Swapping Residues in a Minibinder Against an Agromyces Methyltransferase Domain

The target is a methyltransferase domain-containing protein from Agromyces, and the sequence used here may be one domain of it. Every structure and every outcome below is computed; nothing has been measured at the bench.

The target reads: MLRARADLLGSGAYAPISTALVDAVRSIPDATQANPAGRPGSGLRVADLGCGTGHYSSELARALPELEFLLADRSPDAVRASLRGLPAATGVVLDIWRPLPIRTGRVDVILNVFAPRNLEEFARVLVPGGNLLTVVPTERHLMELRRDGLMLDIPGGKSSRLIEQLAEAGFALSSNAPVEYALDSDATTRLLLAEMGPSAHHAAALAQDAAGGRAKSDAIESVTVSIELLHFTLAAHT
The starting minibinder, 67 residues long, reads: KKELFEKFIESLKKMDFYPEYLKEIEKALKKFADDDDDDDEFIEIDSEYIKGKLDLSDNRPILYPKR

The predicted pose of the binder on its target:
């Protein structure tokens, strides 16, 4: 499962999302600096909370080699896989819903890509003016798979609700970058996309159809990738 | 083995982990390093601040904090 996810992401299936993330981080002051003001001997500190295979952090590290990474996921296998792609990083198995083991005001950037959120802890560990980059699927994301009953529906208004919740936690929206494109997919790719999605139940159904030959067409079918990349900044502590 | 542990501790210091976590990890690593016949891929820790496994496989240990 993790290997299949890594292979799909490595093939460039979500490359436009990675590009949007790189562009957003590059816009942060000192993103290219080895020694930002106030912290000698360290680049900007990025915590990838819910890192999965570490794909996005690996892409960031390649584009912005001065960044320092913490890779965190509740799955030990995910953290291990991510460290293979970014061996200079620090890997931690943790539950984002529990208190983080990081001191207050020490992280420059949080990545939260298709992962759970703990807004109180995110606000606590970020430096004043620190950055949260989060990716939220729109209701159109992979809609072809949901139409066929292979994935659960995504409710509308997710970004608006998140913006309101984050405002209550002291975050201001700095930018919203929608990313939407068509991805040509064979049956294997559609299976992998469903396995990466929010429902393992529908992943099992998709695998069963492939085994039964009912959806075994080798035909390439288009699926819709649709997300919003939200960039928040934390208000300065008083 | 010992060099890997030292690199791991330094990476946690660099990321500003709580000193209490660092002390517990250092204690566990010293105990493990003194026991040369251990082939396990992880160290189980159950202390005030850490409950879980310190994974020793691959190139870097992986921390399982209680908090």
């Amino acid at each position: 499962m993790l290997r299949a996810r890594a292979d799909l992401l490595g093939s460039g299936a979500y490359a436009p999302i990675s590009t949007a993330l790189v562009d957003a981080v590059r816009s942060i002051p000192d993103a290219t600096q080895a020694n930002p003001a106030g912290r000698p001997g360290s680049g900007l500190r990025v915590a990838d909370l819910g890192c999965g295979t570490g794909h996005y952090s690996s892409e960031l590290a390649r584009a912005l080699p001065e960044l320092e990474f913490l890779l965190a996921d509740r799955s030990p296998d995910a953290v291990r896989a991510s460290l293979r792609g970014l061996p200079a990083a620090t890997g931690v198995v943790l539950d984002i819903w529990r208190p983080l083991p990081i001191r207050t005001g020490r992280v420059d950037v949080i990545l939260n890509v298709f992962a759970p959120r703990n807004l109180e802890e995110f606000a606590r560990v970020l430096v004043p003016g620190g950055n949260l980059l989060t990716v939220v699927p729109t209701e159109r994301h992979l809609m072809e798979l949901r139409r066929d009953g292979l994935m659960l529906d995504i409710p509308g208004g997710k970004s608006s609700r998140l913006i309101e919740q984050l405002a209550e936690a002291g975050f201001a929206l700095s930018s919203n970058a929608p990313v939407e494109y068509a991805l040509d997919s064979d049956a294997t790719t559609r299976l992998l996309l469903a396995e990466m999605g929010p429902s393992a139940h529908h992943a099992a159904a998709l695998a069963q159809d492939a085994a039964g030959g009912r959806a075994k067409s080798d035909a390439i079918e288009s699926v819709t990738v649709s997300i919003e990349l939200l960039h928040f900044t934390l208000a300065a502590h008083t | 083995k010992k060099e890997l542990f030292e690199k791991f501790i330094e990476s946690l210091k660099k990321m500003d982990f709580y000193p209490e976590y660092l002390k517990e990890i250092e204690k566990a690593l010293k105990k493990f390093a003194d026991d040369d016949d251990d082939d396990d891929e992880f160290i189980e820790i159950d202390s005030e601040y850490i409950k879980g496994k310190l994974d020793l496989s691959d190139n870097r240990p992986i921390l399982y904090p209680k908090r």

How does this small protein sit? In the predicted complex, its first helix lies near the target's T90, R45 and L70. The loop after it, D16 to Y18, carries F17 onto the target's greasy L70, V92, P101 and I102. The binder's last strand pairs, backbone to backbone, with the target's V93, while its acids D55 and D58 face the target's R80. We change residues from here, always comparing each new design with the best so far, which we call the reference.

Suppose we begin with D16K+F17L+D58S. In the reference, D16 forms salt bridges with the target's R45 and R106, F17 covers L70, V92, P101 and I102, and D58 forms a salt bridge with R80. What should we expect? The design comes out behind in the prediction, so the reference stays as it was. The model does not settle on a trustworthy placement for the new side chains, so their contacts cannot be read. One likely factor is charge: lysine brings a positive group towards two arginines, which should repel it.

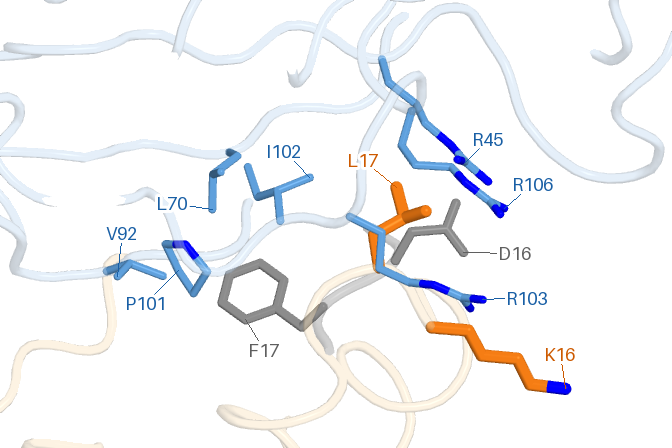
Close-up of F17L and D16K laid onto the earlier design's pose, with the old side chains gray, the new ones orange and the target's R45, L70, V92, P101, I102, R103 and R106 blue. Each close-up shows one of several predicted models, with close polar atoms joined by dashes; the text follows the consensus of the predictions, so the two can differ.

What if the swaps are F17A+Y21F+L63W? F17 holds its greasy patch, Y21 on the second helix rests against the target's P101, and L63 pairs through its backbone with V93. Predicted affinity is lower, and the reference is kept. Again there is no reliable pose to inspect. Alanine is probably too small to cover what phenylalanine covered, though the three swaps cannot be told apart.

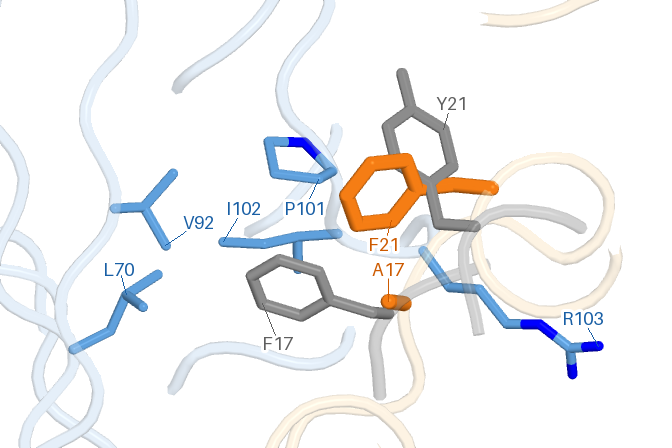
Close-up of F17A and Y21F, with the target's L70, V92, P101, I102 and R103.

Now consider Y18I+P19T+I62Y. Y18 lies against P101, I102 and R103 and hydrogen-bonds to R124; P19 touches R103; I62 nestles among V79, R80, L83, V92 and V93. Does the interface tolerate all three? By the score this design is inferior, and nothing is carried forward. The modelled interface is too uncertain to show new contacts. Isoleucine's side chain cannot hydrogen-bond to R124 as tyrosine's does, which may be part of the cost.

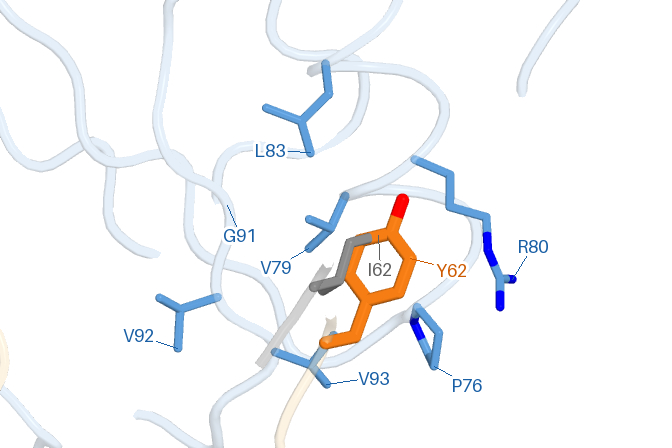
Close-up of I62Y, with the target's P76, V79, R80, L83, G91, V92 and V93.

How much can a milder pair matter, L12M+R67K? L12 only grazes the target's T90, and R67, the last residue, makes slight contact with P99 and P101. The pair is predicted to weaken binding, so the reference does not move. No dependable pose comes with it, and the light contacts of the old residues do not explain the drop.

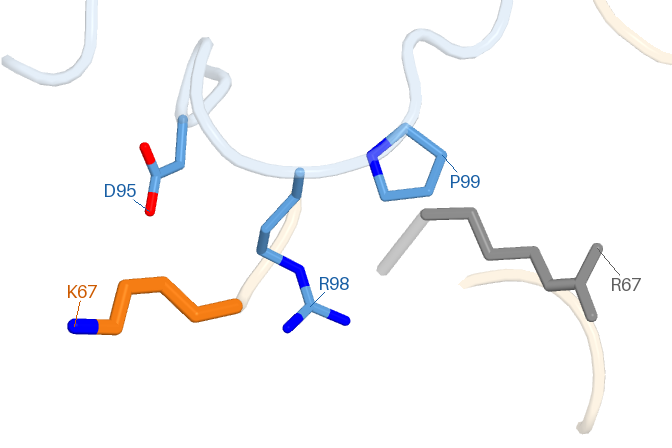
Close-up of R67K laid onto the earlier design's pose, with the target's D95, R98 and P99.

And if R67 changes alone, as R67Y? The old arginine has the same slight contact with P99 and P101, and tyrosine offers an aromatic ring in its place. This design, too, comes out behind in the prediction, and R67 stays. The swap stands alone, so the drop belongs to it, but with the predicted pose unreliable, the contacts give no reason.

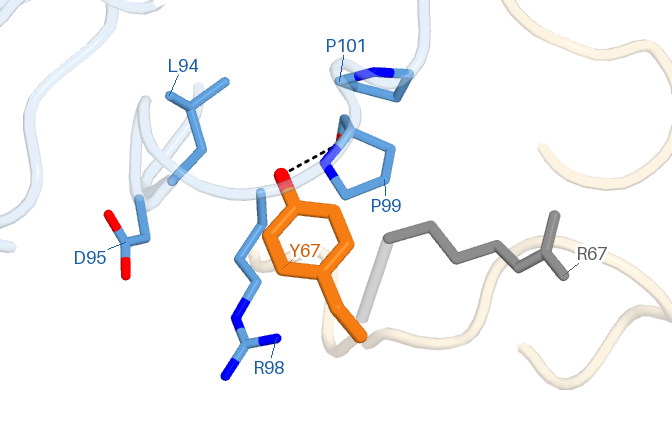
Close-up of R67Y, with the target's L94, D95, R98, P99 and P101.

Back to the loop: what does D16G do? D16 has its salt bridges with R45 and R106 and a backbone-to-backbone hydrogen bond with R103, and glycine has no side chain to replace the acid. The design is superior by the score, and G16 enters the reference. The backbone bond to R103 survives while both salt bridges go. Elsewhere, F8 now touches T90 and Y64 hydrogen-bonds to R80, but S57 and D58 lose their bonds to R80 and I62 leaves V92. Perhaps glycine's small size and flexibility suit this tight loop better than a charged side chain does.

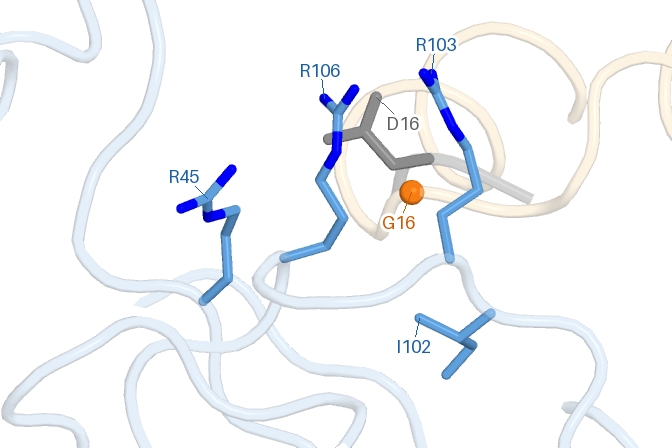
Close-up of D16G, with the target's R45, I102, R103 and R106.

With G16 in place, what becomes of F17M+Y21I? F17 still covers L70, V92, P101 and I102, and Y21 still leans on P101. Here both aromatic rings give way to aliphatic chains. Predicted affinity is lower, and both old residues remain. M17 keeps only P101, I21 hardly reaches it, and Y18 loses its backbone bond to P101. The likely reason is the loss of broad, flat aromatic surface, although the pair does not say which ring matters more.

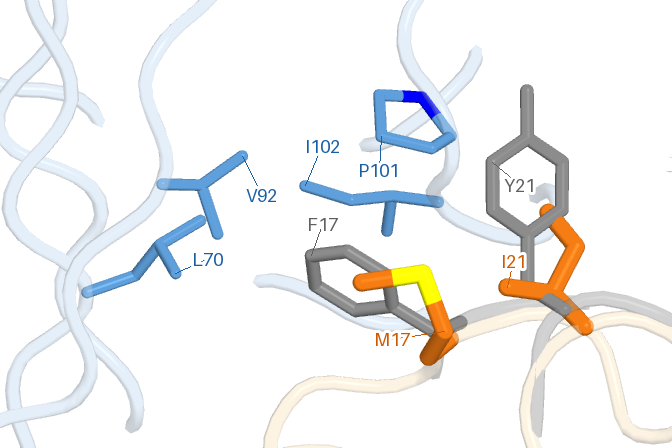
Close-up of F17M and Y21I, with the target's L70, V92, P101 and I102.

Next, D58E+P65L. In the current reference D58 makes only faint contact with R80, and P65, on the last strand, rests against V92. What do a longer acid and a larger greasy residue bring? This design is predicted to strengthen binding by a large margin, and both swaps are carried forward. E58 lies along R80 and forms a salt bridge with R84. L65 touches V92, L94 and P101 and pairs through its backbone with V93, while L63 gains a backbone bond to G91; R60 loses its contact with P87. The extra reach of glutamate and the extra greasy surface of leucine both fit the gain, but they arrived together, so neither can claim it.

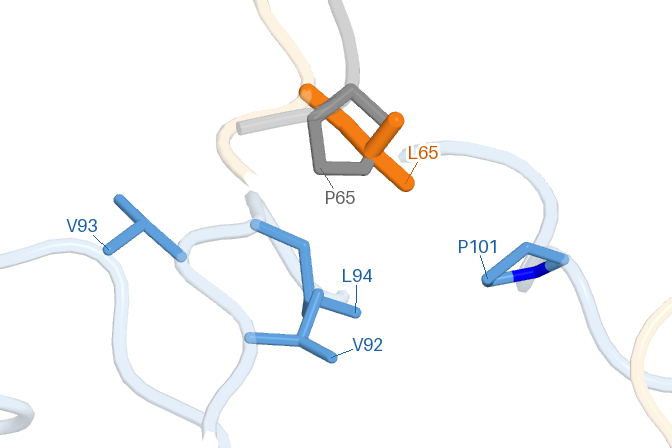
Close-up of P65L, with the target's V92, V93, L94 and P101.

What does R60 contribute? Try R60T. The arginine's side chain hydrogen-bonds to the target's backbone at P87, A88 and A89. The prediction puts this design level with the reference, and R60 is kept. Threonine is shorter and is left with only a light touch on P87. Losing several hydrogen bonds at no visible cost suggests that they add little to the predicted affinity.

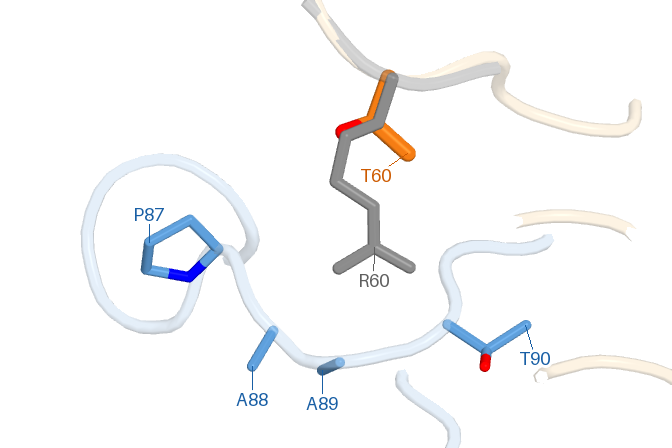
Close-up of R60T, with the target's P87, A88, A89 and T90.

Would a polar side chain that can still reach the backbone behave differently, as in R60N? The starting contacts are the same three backbone bonds. Once more the score hardly moves, and the reference stands. N60 keeps a hydrogen bond to the backbone of P87 and gives up those to A88 and A89. This agrees with the threonine design: the position seems tolerant.

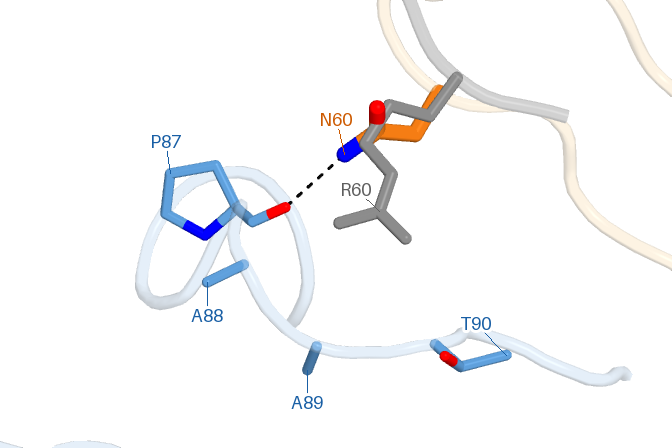
Close-up of R60N, with the target's P87, A88, A89 and T90.

On the first helix, consider F8Y, which adds one hydroxyl to a ring already resting on T90. Is that enough to matter? Predicted affinity is about the same, and F8 stays for now. Y8 keeps T90 and hydrogen-bonds to the backbone of G91, and R60 touches P87 again. Against that, L63 loses its backbone bond to G91 and L65 its contact with V92. The gains and losses may simply cancel.

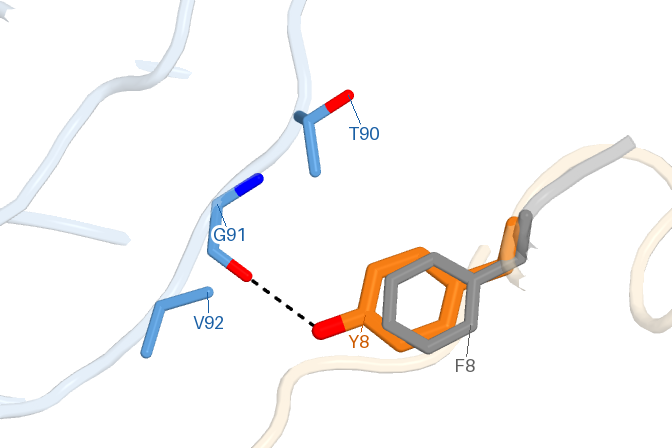
Close-up of F8Y, with the target's T90, G91 and V92.

What of two neighbours at once, K14E+M15W? K14's side chain hydrogen-bonds to the backbone of G41, and M15 covers R45, E68, F69 and L70. The design scores on a par with the reference, which is unchanged. E14 comes only lightly near R45 and R106, with no salt bridge formed. W15 spreads further, adding V46, A47 and V107, while L12 loses T90. Tryptophan's larger surface may be offset by what is lost beside it.

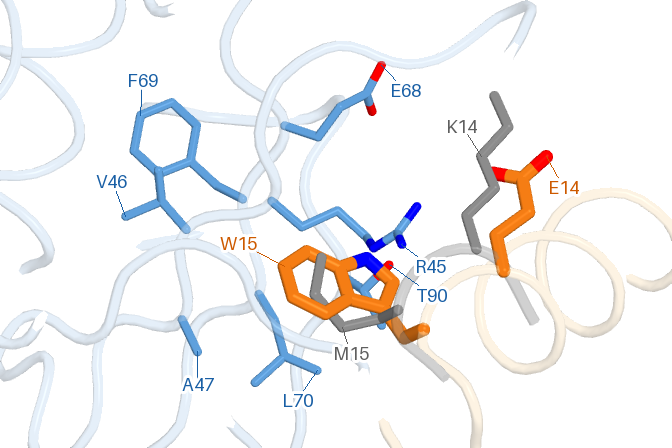
Close-up of M15W and K14E, with the target's R45, V46, A47, E68, F69, L70 and T90.

Now a triple, L12F+R60M+L63A. L12 sits on T90, R60 holds the backbone of P87, A88 and A89, and L63 pairs with G91 and V93 while covering V92. Can the strand spare a side chain? The trio is predicted to weaken binding, and none of it is kept. The whole binder shifts. F12 reaches T90 and V92, M60 finds no lasting contact, and A63 has only a weak hold on G91 and V92. E41 and F42 gain contacts with R84 and R80, but D55 loses its salt bridge with R80, Y18 its bond to R124 and Y21 its contact with P101. Alanine's small size at 63 may loosen the strand, though the three swaps are not separated.

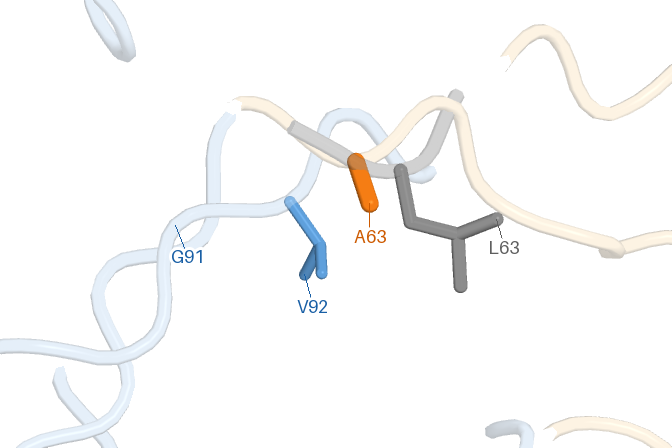
Close-up of L63A, with the target's G91 and V92.

Does M15W fare differently beside G52A? M15 has the contacts already described, and G52, on the second strand, has no steady contact with the target. The result is no clear change, so the reference holds. W15 again spreads over V46, A47 and V107 as well as the old neighbours, A52 touches nothing, and L12 and L63 lose T90 and V92. As before, wider cover in one place appears to be paid for in another.

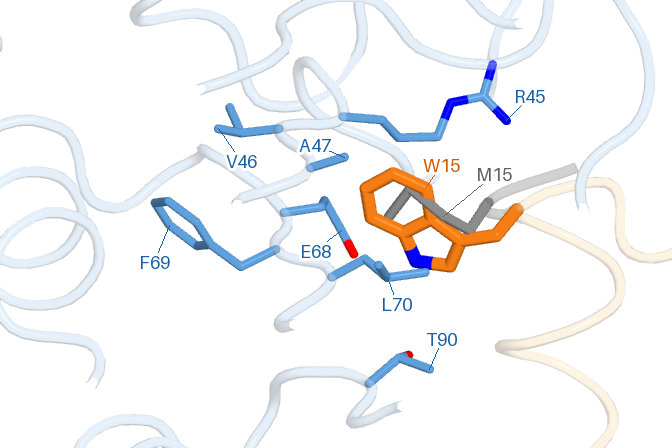
Close-up of M15W, with the target's R45, V46, A47, E68, F69, L70 and T90.

What happens when F8Y returns in company, as F8Y+I62V+Y64I? F8 rests on T90; I62 touches V79, R80 and L83; Y64 touches P76 and V93 and hydrogen-bonds to R80. This design comes out ahead in the prediction, and all three swaps join the reference. Y8 again bonds to the backbone of G91. V62 touches V79, R80 and V92, and I64 keeps P76 and V93 but not the bond to R80, which the backbones of D55 and R60 now supply. L63 loses its bond to G91, and L65 its contact with V92. F8Y alone made no clear difference, so the gain probably needs one or both of the strand swaps; branched aliphatic residues such as valine and isoleucine generally suit strands.

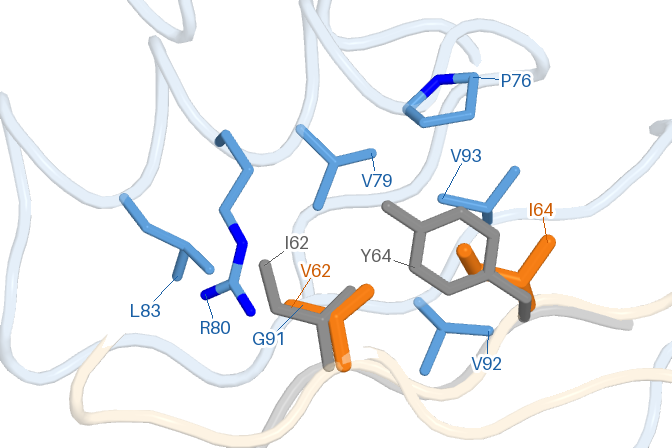
Close-up of I62V and Y64I, with the target's P76, V79, R80, L83, G91, V92 and V93.

From this new reference, what about L12H+Y18M+L63W? L12 sits on T90, Y18 covers P101, I102 and R103 and hydrogen-bonds to R124, and L63 pairs with V93. Predicted affinity is much lower, and all three are dropped. M18 keeps its neighbours but loses R124, H12 still touches T90, and W63 adds V92 while keeping its pairing. K14 and L65 pick up S42 and L94, yet Y8 loses both T90 and G91, and S11 no longer rests on T90. Methionine cannot replace tyrosine's hydrogen bond, but that alone may not account for so large a fall.

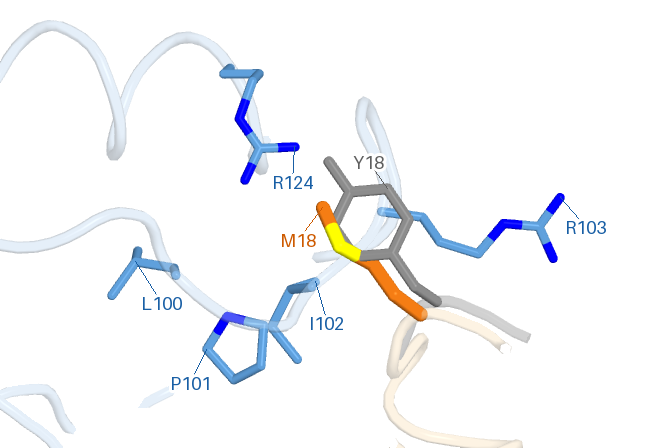
Close-up of Y18M, with the target's L100, P101, I102, R103 and R124.

Finally, M15W by itself. M15 now touches only R45 and L70; does a big ring help here? The prediction sees no real difference, and M15 remains. W15 gathers V46, E68, F69, T90 and V107 as well, while Y8 and L12 lose T90 and F17 loses L70. The larger side chain seems to win its contacts at its neighbours' expense.

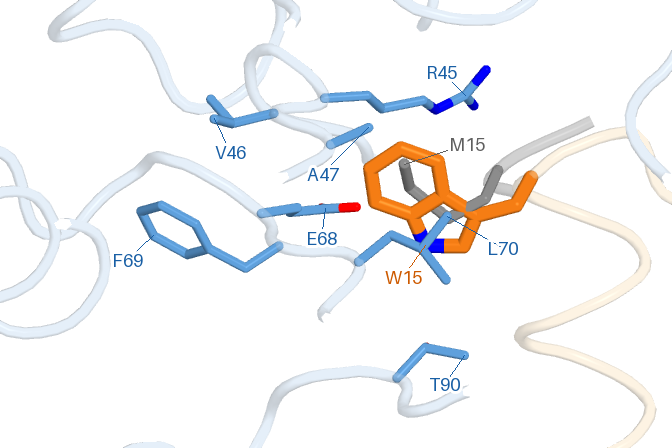
Close-up of M15W on the later reference, with the target's R45, V46, A47, E68, F69, L70 and T90.

The best design overall is therefore the starting one with F8Y+D16G+D58E+I62V+Y64I+P65L, and it is predicted to bind far more strongly than the start: KKELFEKYIESLKKMGFYPEYLKEIEKALKKFADDDDDDDEFIEIDSEYIKGKLDLSENRPVLILKR

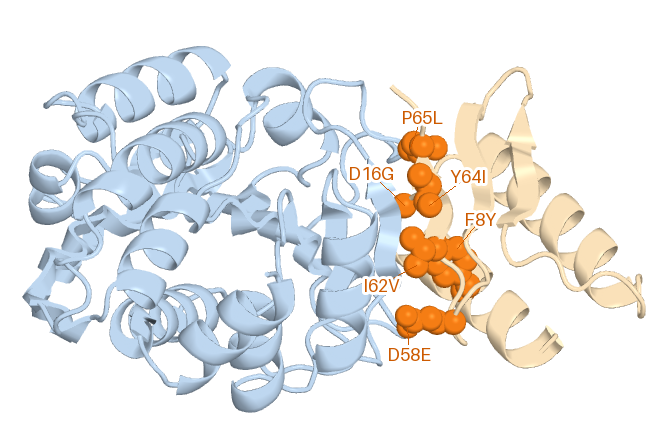
The whole final complex, with the target pale blue, the binder pale orange and the side chains that differ from the start shown as orange spheres.

So what does this target want from a binder, as far as the predictions go? They favor an aromatic residue at 17, over the target's L70, V92, P101 and I102: leucine, alanine and methionine all came out behind, though always alongside other swaps. Tyrosine looks best at 18, where it covers P101 to R103 and reaches R124, and at 21, against P101, with the same caution. In the loop, glycine at 16 is favored on its own evidence, with its backbone bonded to R103, and a lysine there is a risk beside R45 and R106.

Facing R80 and R84, the predictions favor acids, with D55 and a glutamate at 58. On the last strand they favor aliphatic residues: valine at 62, leucine at 63, isoleucine at 64 and leucine at 65, next to V92, V93 and their neighbours. Alanine or tryptophan at 63 appeared only in designs that fell behind. Leucine at 12 is also the safer choice, since methionine, phenylalanine and histidine were each part of a weaker design. R67 is best left alone, even though its contacts do not say why.

Other places are forgiving. Threonine or asparagine at 60, tyrosine at 8 and tryptophan at 15 left the prediction about level when tried alone. The general lesson is to avoid positive charge near the target's arginines, to avoid shrinking the greasy contacts, and not to count new contacts as a gain until the losses beside them have been counted too.